Designing an antibody Fv against a Bacillota transcriptional repressor

The target is a transcriptional repressor from Bacillota, possibly just one domain of it: MERFTIQRKLILDAVSELGHARIKDISKYLEAESYNVSLATIYRNIDSLVNDDLLKKVTLNLKEDYYEIKNQPNHDHFICEKCGKIIDVAPKFNDQKEYVDDLGNLVTSIAVTYYGICKDCKQKSK

The starting Fv, with VH and VL each numbered sequentially: VH: QVQLVESGGGVVQPGRSLRLSCAASGFIINKKKIHWVRQAPGKGLEWVAVILARIIYKYYADSVKGRFTISRDNSKNTLYLQMNSLRAEDTAVYYCARREFDFDGGGEYETIWGQGTMVTVSS VL: DIQMTQSPSTLSASVGDRVTITCRASQSISKNLAWYQQKPGKAPKLLIYKASSLASGVPLRFSGSGSGTEFTLTISSLQPDDFATYYCQQHILMWTFGQGTKVEIK

Here is the predicted structure of the unmutated complex.
């Protein structure tokens, strides 16, 4: 129980510090803190934190799921096709409110992902 | 270069309030967790509080829970410690401190401290 | 929560002496331990992290060892600059410091 509580705190800290974190990134962060946690334990705590609206899964067209802190200003993501960096960008659409579209569907959320070449990689490829 | 500079210390009467500031330069304060640590005159170091990166989640030492509030203002790149219901035992030099990990460079570790600001609580 | 206990509280030594300071944790903290040096009127300076890793710019005469609940800081040959107070710290999320060890000139 108390160990389970500290594990939630440490995993939340890891995601907050990393910004966008895969399960393996969290594991690496905790190992750097000299805290060994099994991948299964990390998966369970991530699921719990997502269910509690502290984290959210960032659904990207990538091989592995990324997680980020839920309670942040709204933002979209830019993914660099050269280096894989994930960059927060300001949203261009109002995704704060639900609405009914032209077909009668209730839209509850919008997520936008940009793909391209980040500033750093663009400078290297001149 | 990364720097932390505390300010806002002074002499206050018991029961009063004081707000400390920790101005950050060389990094974005919202992207790092930052701690407050205090040291009473002639005494050892005592951890006070931490605020997590990018989220409003905060943890406090039992000695200050309910009286102190850690916060940050991202537009000013500044961390705050709001100290209410001050007591004589809160008399200390207050430091802000940031732990640094170099995950890309093999996980090297550093702790960056400010110079401290003195708070004196006396009648 | 985790309590950190240092010994000795005060240590008198001469230049050239080998100095050993001990830190005990009330429960296992694996290698989550740092050592700091502090001189009067100054902020603490990191010496050792992860129990045994030397921080950047720290002289090789400093070393750390231990894991679990028992840790040591060793100064192999004390120098005039080493007279200071030393703190151990559990450095996971909610920090805990030892009470300090003052190293004084004999």
């Amino acid at each position: 129980m108390e160990r389970f509580t500290i594990q939630r705190k440490l995993i939340l800290d890891a995601v907050s510090e990393l910004g966008h974190a895969r399960i393996k990134d969290i594991s690496k962060y905790l190992e750097a803190e000299s805290y060994n946690v099994s991948l299964a334990t990390i998966y369970r705590n991530i699921d719990s934190l997502v269910n509690d609206d502290l984290l959210k899964k960032v659904t990207l067209n990538l091989k592995e799921d990324y997680y980020e802190i839920k309670n942040q200003p709204n933002h979209d993501h830019f993914i660099c096709e050269k280096c894989g960096k994930i960059i927060d960008v300001a949203p261009k659409f109002n995704d704060q409110k639900e609405y009914v579209d032209d077909l009668g569907n209730l839209v509850t959320s919008i997520a936008v992902t940009y793909y391209g070449i980040c500033k750093d990689c663009k400078q290297k490829s001149k | 270069q990364v720097q932390l500079v505390e300010s806002g210390g002074g002499v206050v009467q018991p029961g009063r309030s004081l707000r400390l500031s920790c101005a950050a330069s060389g990094f974005i304060i919202n992207k790092k967790k930052i701690h407050w640590v205090r040291q009473a005159p002639g005494k050892g170091l005592e951890w006070v509080a931490v605020i997590l990166a990018r989220i409003i989640y905060k943890y406090y030492a039992d000695s200050v829970k309910g009286r102190f509030t850690i916060s940050r203002d991202n537009s000013k790149n500044t961390l705050y410690l709001q100290m209410n219901s001050l007591r004589a035992e809160d008399t200390a030099v207050y430091y802000c401190a940031r732990r640094e990990f170099d995950f890309d460079g093999g996980g090297e570790y550093e702790t960056i401290w400010g110079q401290g600001t003195m708070v004196t609580v006396s009648s | 929560d985790i309590q950190m206990t240092q010994s000795p509280s005060t240590l008198s030594a001469s230049v050239g002496d080998r100095v050993t300071i001990t830190c005990r944790a009330s429960q296992s903290i694996s290698k989550n331990l740092a050592w700091y040096q502090q001189k009067p009127g100054k902020a603490p300076k990191l010496l050792i992290y992860k129990a045994s890793s030397l921080a950047s710019g720290v002289p090789l005469r400093f070393s750390g060892s231990g894991s679990g609940t028992e840790f040591t800081l060793t100064i192999s040959s004390l120098q005039p600059d080493d007279f200071a107070t030393y703190y151990c710290q559990q450095h996971i999320l909610m920090w805990t410091f030892g009470q300090g060890t003052k190293v004084e000139i004999k």

All structures and binding effects described here come from computer prediction, not from measurements at the bench.

1. VH isoleucine 56 to leucine and VL leucine 93 to tyrosine together give lower predicted affinity. VH Ile56 has no consistent contact to lose, whereas VL Leu93 rests against target Lys9 and Asp13. A bulky ring may fit poorly there, but the variant cannot be placed reliably, so that remains an inference.

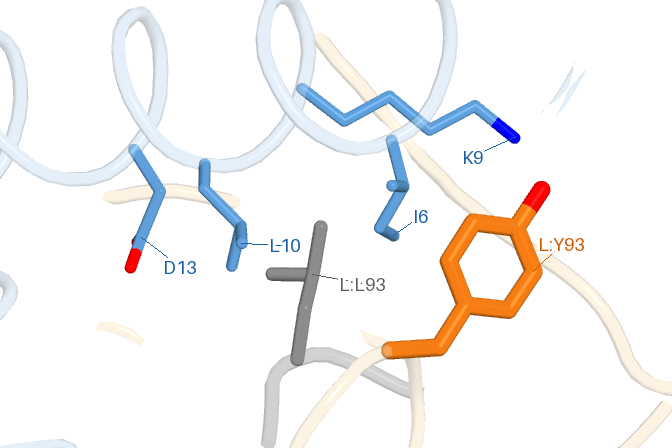
VL leucine 93 to tyrosine, overlaid on the earlier pose near target Lys9 and Asp13, with the old side chain gray, the new one orange and target residues blue. Here and below, any dashes link polar atoms that lie close in one sampled model; the text goes by what most predictions agree on, which may be fewer bonds.

2. This design combines VH arginine 54 to glutamine, VH arginine 99 to leucine, VL asparagine 32 to aspartate and VL leucine 93 to proline. It is predicted to be strongly deleterious. In the baseline, VH Arg54 hydrogen-bonds to the backbone of target Ser16 and Glu17, VH Arg99 forms a salt bridge with target Glu33, and VL Asn32 bonds to that glutamate's backbone. No dependable pose emerges. Removing positive charge and adding negative charge plausibly suits this acidic surface badly.

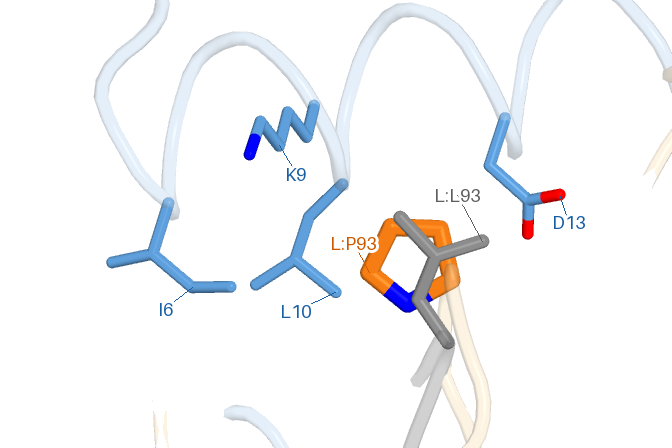
VL leucine 93 to proline, with target Lys9, Leu10 and Asp13.

3. VH phenylalanine 101 to valine, VH phenylalanine 103 to leucine and VL methionine 94 to isoleucine are predicted to be neutral as a set. VH Leu103 keeps the contact with target Tyr29 but gives up Ala32, and the other two positions were only grazing the target. Neither aromatic ring seems essential. The starting design remains the baseline.

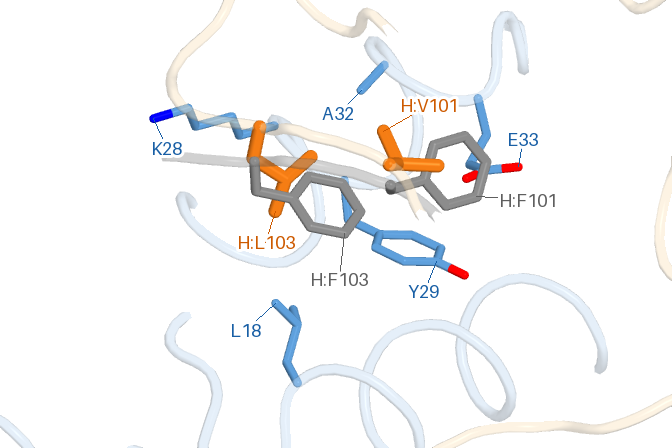
VH phenylalanine 103 to leucine and phenylalanine 101 to valine, near target Tyr29, Ala32 and Glu33.

4. With VH leucine 52 to threonine and VH arginine 54 to tyrosine, predicted affinity is much lower. VH Leu52 normally lies against target Leu12 and Asp13, and threonine is shorter and more polar. Tyrosine cannot mimic the way arginine offers hydrogen bonds to backbone carbonyls. Either could matter, and the model finds no trustworthy arrangement to separate them.

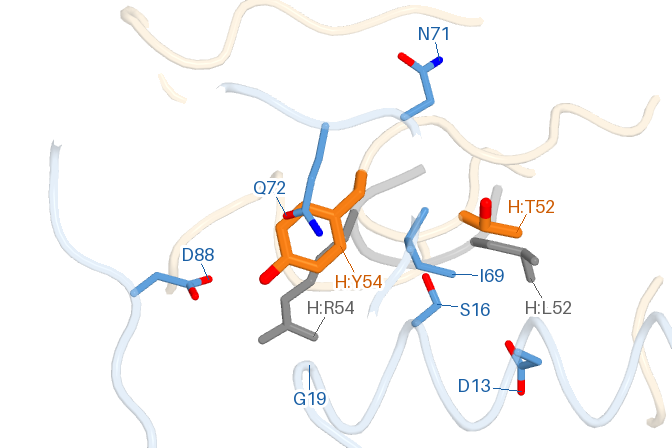
VH arginine 54 to tyrosine and leucine 52 to threonine, near target Asp13, Ser16 and Gly19.

5. VH isoleucine 56 to tyrosine plus VL isoleucine 92 to methionine is predicted to be beneficial. VL Met92 covers target Leu10 and Tyr35 just as isoleucine did, and VH Tyr56 makes no lasting contact, so the contacts do not explain the gain. Both substitutions enter the baseline.

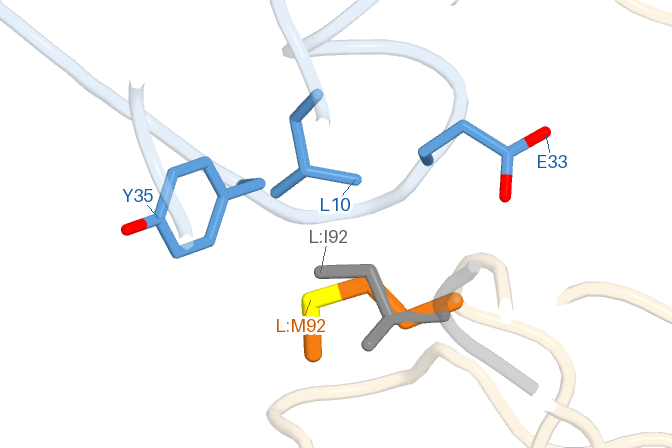
VL isoleucine 92 to methionine, beside target Leu10 and Tyr35.

6. Next come VH leucine 52 to aspartate and VL leucine 93 to methionine, and predicted affinity is far lower. Both leucines sit against target Asp13. There is no reliable pose to inspect, but aspartate at VH 52 would bring a negative charge up to that carboxylate and to hydrophobic target Leu12, making it the likelier cause.

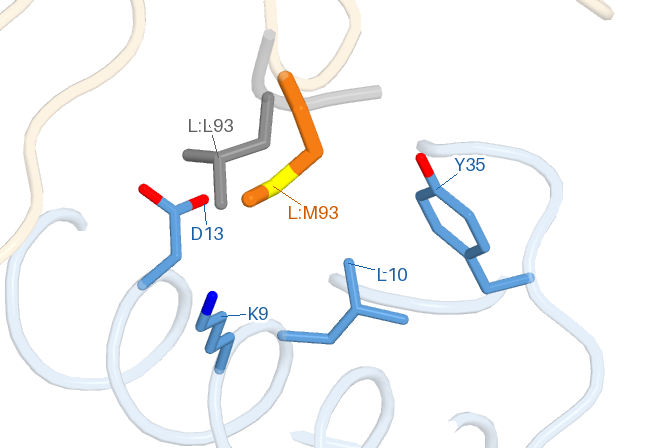
VL leucine 93 to methionine, with target Lys9, Leu10 and Asp13.

7. VH isoleucine 55 to glycine, VH phenylalanine 101 to valine, VH phenylalanine 103 to leucine and VL methionine 92 to isoleucine give higher predicted affinity. VH Gly55 surrenders the contact with target Ile69, but VH Tyr56 now reaches target Asn71 and Gln72, and VH Lys32 gains a salt bridge to target Glu17 as VH Lys33 lets go of it. VH Val101 meets target Ala32 and Glu33, while VH Leu103 holds Tyr29. Glycine may let CDR-H2 settle differently, though no substitution is isolated. All four carry forward.

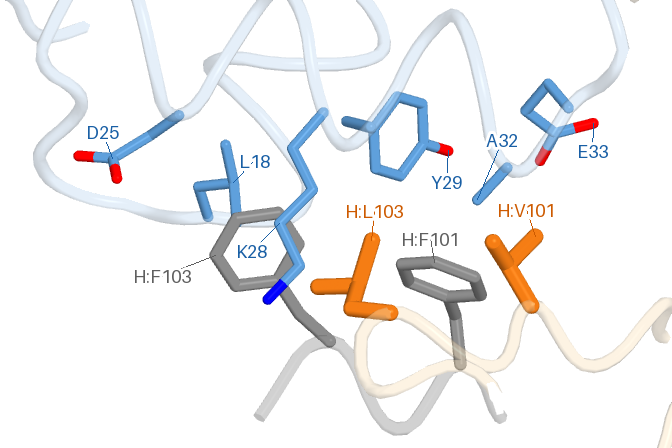
VH phenylalanine 103 to leucine and phenylalanine 101 to valine, with target Lys28, Tyr29, Ala32 and Glu33.

8. Taking VH tyrosine 56 to isoleucine and VH valine 101 to phenylalanine is predicted to be highly deleterious. Baseline VH Tyr56 spreads over target Ile69, Asn71, Gln72 and Pro73, and VH Val101 sits by target Ala32 and Glu33. Both replacements were tolerated in the starting design, so their effect probably depends on the surrounding loops. The variant's pose is too uncertain to say more.

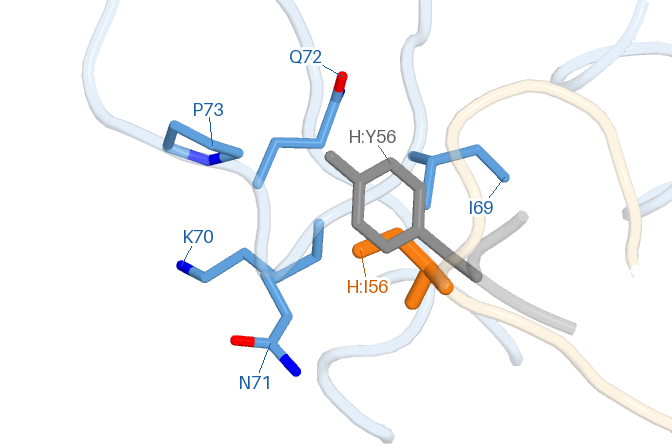
VH tyrosine 56 to isoleucine, beside target Ile69, Asn71, Gln72 and Pro73.

9. Here the substitutions are VH leucine 52 to aspartate, VH tyrosine 57 to asparagine and VH aspartate 104 to proline. Predicted affinity is much lower. VH Tyr57 covers a hydrophobic patch of target Leu12, Leu54 and Ile69 and hydrogen-bonds to the Leu54 backbone, a job asparagine is probably too small for. VH Asp104 only brushes target Lys28. No credible complex results, and since VH Asp52 was also in design 6, tyrosine's share is unclear.

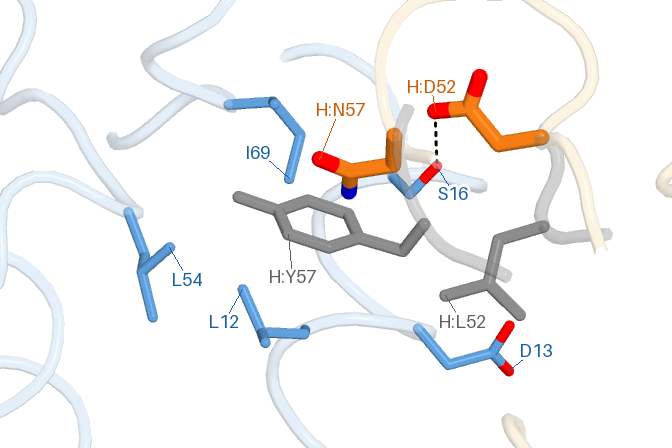
VH tyrosine 57 to asparagine and leucine 52 to aspartate, near target Leu12, Asp13, Leu54 and Ile69.

10. VH arginine 99 to isoleucine, VH valine 101 to phenylalanine and VL asparagine 32 to histidine leave predicted affinity far lower. VH Ile99 loses the salt bridge to target Glu33. VH Phe101 still finds target Tyr29 and Glu33, and VL His32 moves its backbone hydrogen bond from target Ser34 to Glu33 while touching Tyr35. These contacts apparently cannot make up for the missing charge pair.

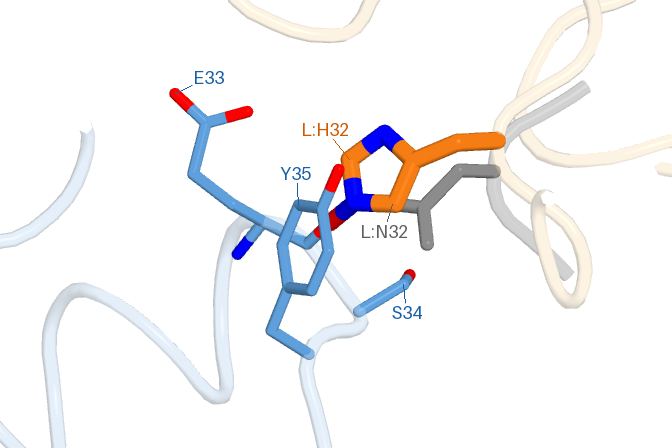
VL asparagine 32 to histidine, with target Glu33, Ser34 and Tyr35.

11. The pair VH tyrosine 59 to valine and VH arginine 99 to serine is predicted to be deleterious. VH Val59 no longer reaches target Lys9, whose long side chain suits an aromatic neighbor, and VH Ser99 cannot bridge to target Glu33. VH Lys33 takes over the target Glu17 salt bridge from VH Lys32, but this seems not to offset the losses.

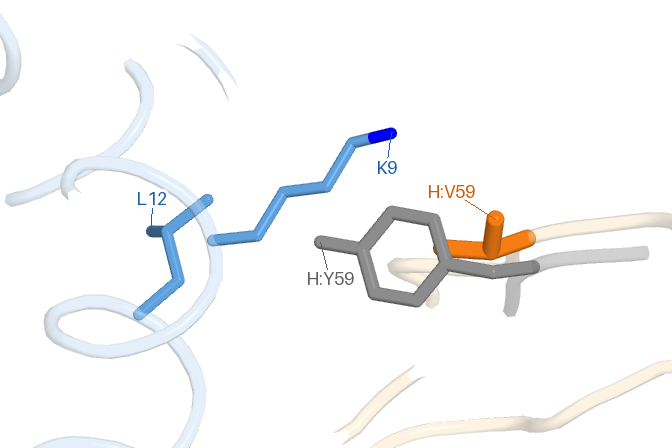
VH tyrosine 59 to valine, near target Lys9 and Leu12.

12. After VH tyrosine 56 to proline and VH leucine 103 to glutamate, predicted affinity is about the same. VH Pro56 retains only target Asn71, and VH Glu103 leaves target Tyr29. Meanwhile VH Lys33 and Arg54 regain backbone hydrogen bonds with target Glu17, which may compensate. The broad footprint of VH Tyr56 looks dispensable, but design 7 stays the baseline.

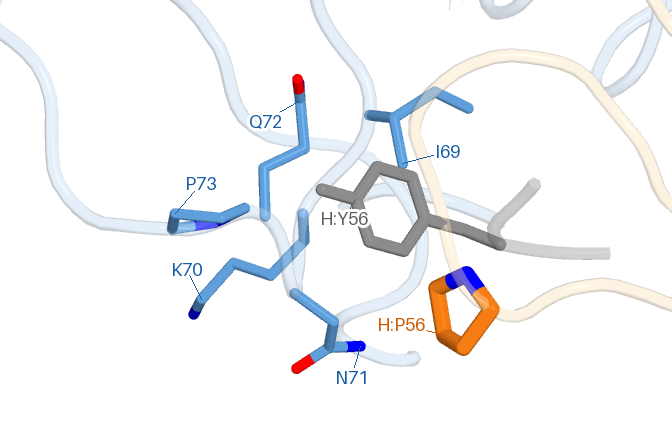
VH tyrosine 56 to proline, beside target Ile69, Asn71, Gln72 and Pro73.

13. Combining VH tyrosine 56 to asparagine, VL serine 30 to asparagine and VL asparagine 32 to alanine makes predicted affinity higher. The new side chains touch only lightly: VH Asn56 at target Asn71, VL Asn30 around target Tyr35, and VL Ala32 at target Glu33 and Ser34, without the former hydrogen bond. VH Lys33 and Arg54 again form backbone hydrogen bonds with target Glu17, but they did so in design 12 too, so the gain is not fully explained. This becomes the baseline.

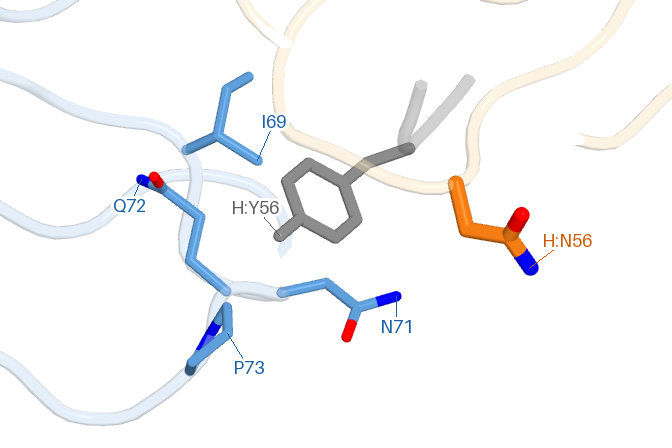
VH tyrosine 56 to asparagine, near target Ile69, Asn71 and Gln72.

14. VH arginine 99 to asparagine, VH leucine 103 to glutamate, VL lysine 31 to threonine and VL alanine 32 to threonine are predicted to be strongly deleterious. The VL threonines engage target Ser34, Thr31 through a hydrogen bond, but VH loses its hold on target Glu33 and Tyr29. Because VH Glu103 was tolerated in design 12, the lost arginine salt bridge is the stronger suspect.

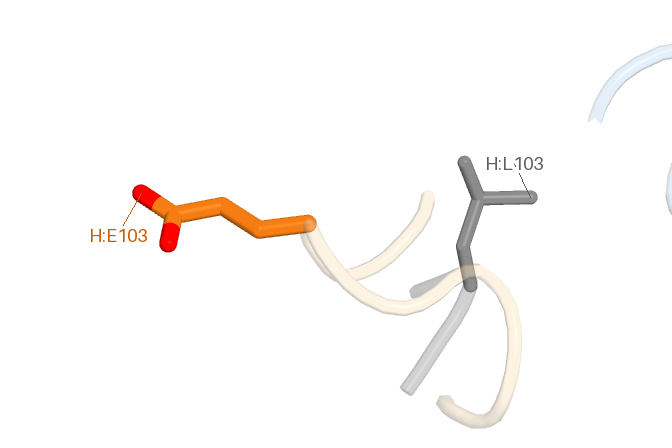
VH leucine 103 to glutamate, with the old binder overlaid on the new pose and no target residue close enough to draw.

15. This design makes VH arginine 54 to tyrosine, VH asparagine 56 to leucine, VL lysine 31 to leucine and VL alanine 32 to asparagine. Predicted affinity ends up much lower. VH Tyr54 touches target Gln72 in place of bonding to the Ser16 and Glu17 backbone, and nearby VH Leu52, Ala53 and Tyr57 each lose an interaction. VH Leu56 meets target Asn71 and VL Asn32 adds backbone hydrogen bonds, but the pattern suggests that CDR-H2 depends on its arginine anchor.

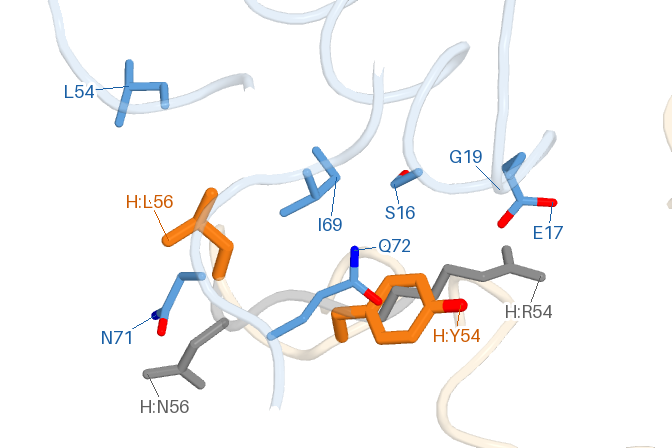
VH arginine 54 to tyrosine and asparagine 56 to leucine, with target Ser16, Glu17, Asn71 and Gln72.

16. VH glycine 105 to proline with VH glycine 107 to valine is predicted to be neutral. Neither position engages the target before or after, and this part of CDR-H3 seems to tolerate stiffer residues. The baseline keeps its glycines.

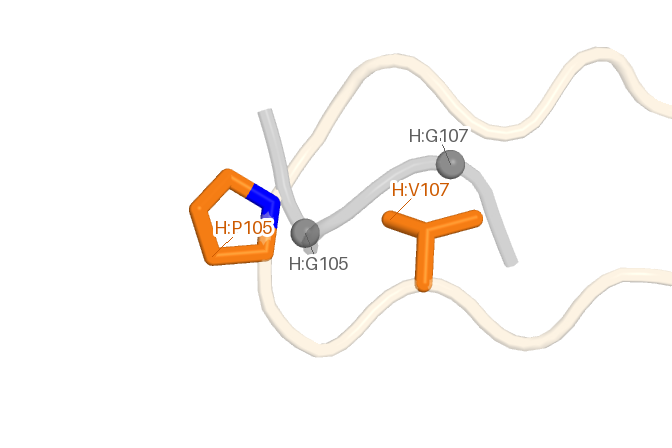
VH glycine 105 to proline and glycine 107 to valine, with no target residue near enough to show.

17. For VH leucine 52 to valine, VH alanine 53 to phenylalanine, VH aspartate 104 to glutamate and VL lysine 50 to proline, predicted affinity is far lower. Baseline VH Ala53 sits against target Ser16 and Glu17, where a ring may not fit, and valine may fall short of target Leu12. VH Asp104 pairs with target Lys28, and VL Lys50 hydrogen-bonds to the target Ala32 backbone, which proline cannot do. Without a reliable pose, the causes stay entangled.

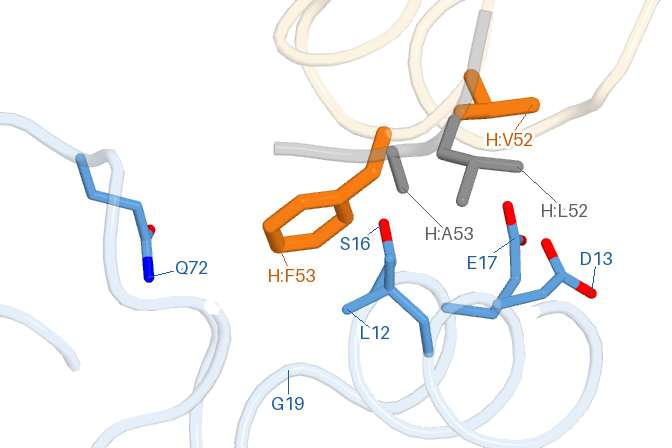
VH alanine 53 to phenylalanine and leucine 52 to valine, near target Leu12, Asp13, Ser16 and Glu17.

The best overall is design 13, with a confidently modelled interface and much higher predicted affinity than the start. It carries VH Gly55, Asn56, Val101 and Leu103, plus VL Asn30 and Ala32: VH: QVQLVESGGGVVQPGRSLRLSCAASGFIINKKKIHWVRQAPGKGLEWVAVILARGNYKYYADSVKGRFTISRDNSKNTLYLQMNSLRAEDTAVYYCARREVDLDGGGEYETIWGQGTMVTVSS VL: DIQMTQSPSTLSASVGDRVTITCRASQSINKALAWYQQKPGKAPKLLIYKASSLASGVPLRFSGSGSGTEFTLTISSLQPDDFATYYCQQHILMWTFGQGTKVEIK

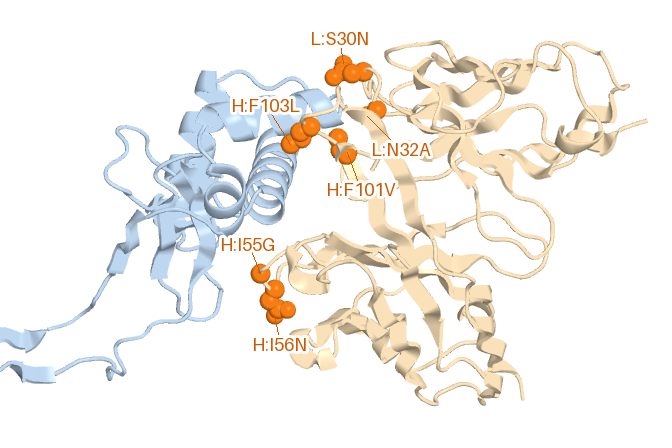
The final complex, with the target pale blue, the binder pale orange and side chains that differ from the start as orange spheres.

The predictions favor a binder that meets this target's acidic helices with positive side chains. VH Arg99 pairs with target Glu33, and VH Arg54 bonds to the backbone of target Ser16 and Glu17. Every design replacing either has lower predicted affinity, although always alongside other substitutions. VH Lys33, never varied, pairs with target Asp13 and hydrogen-bonds to Tyr29. VH Asp104 opposite target Lys28 and VL Lys50 at the target Ala32 backbone add further polar contacts.

Around these, the models favor well-fitted hydrophobic residues: VH Leu52 and VL Leu93 flanking target Asp13, VH Tyr57 over target Leu12, Leu54 and Ile69, VH Tyr59 along target Lys9, and VL Ile92 on target Leu10. Small residues appear to suit VH 53, 55 and 101 and VL 32, while VH 56 accepts several shapes and VH 103 needs no ring. The predictions argue against removing either arginine, shortening or charging VH Leu52, and restoring phenylalanine at VH 101 once the loops have changed. Extra contacts at the edges do not appear to replace those central anchors.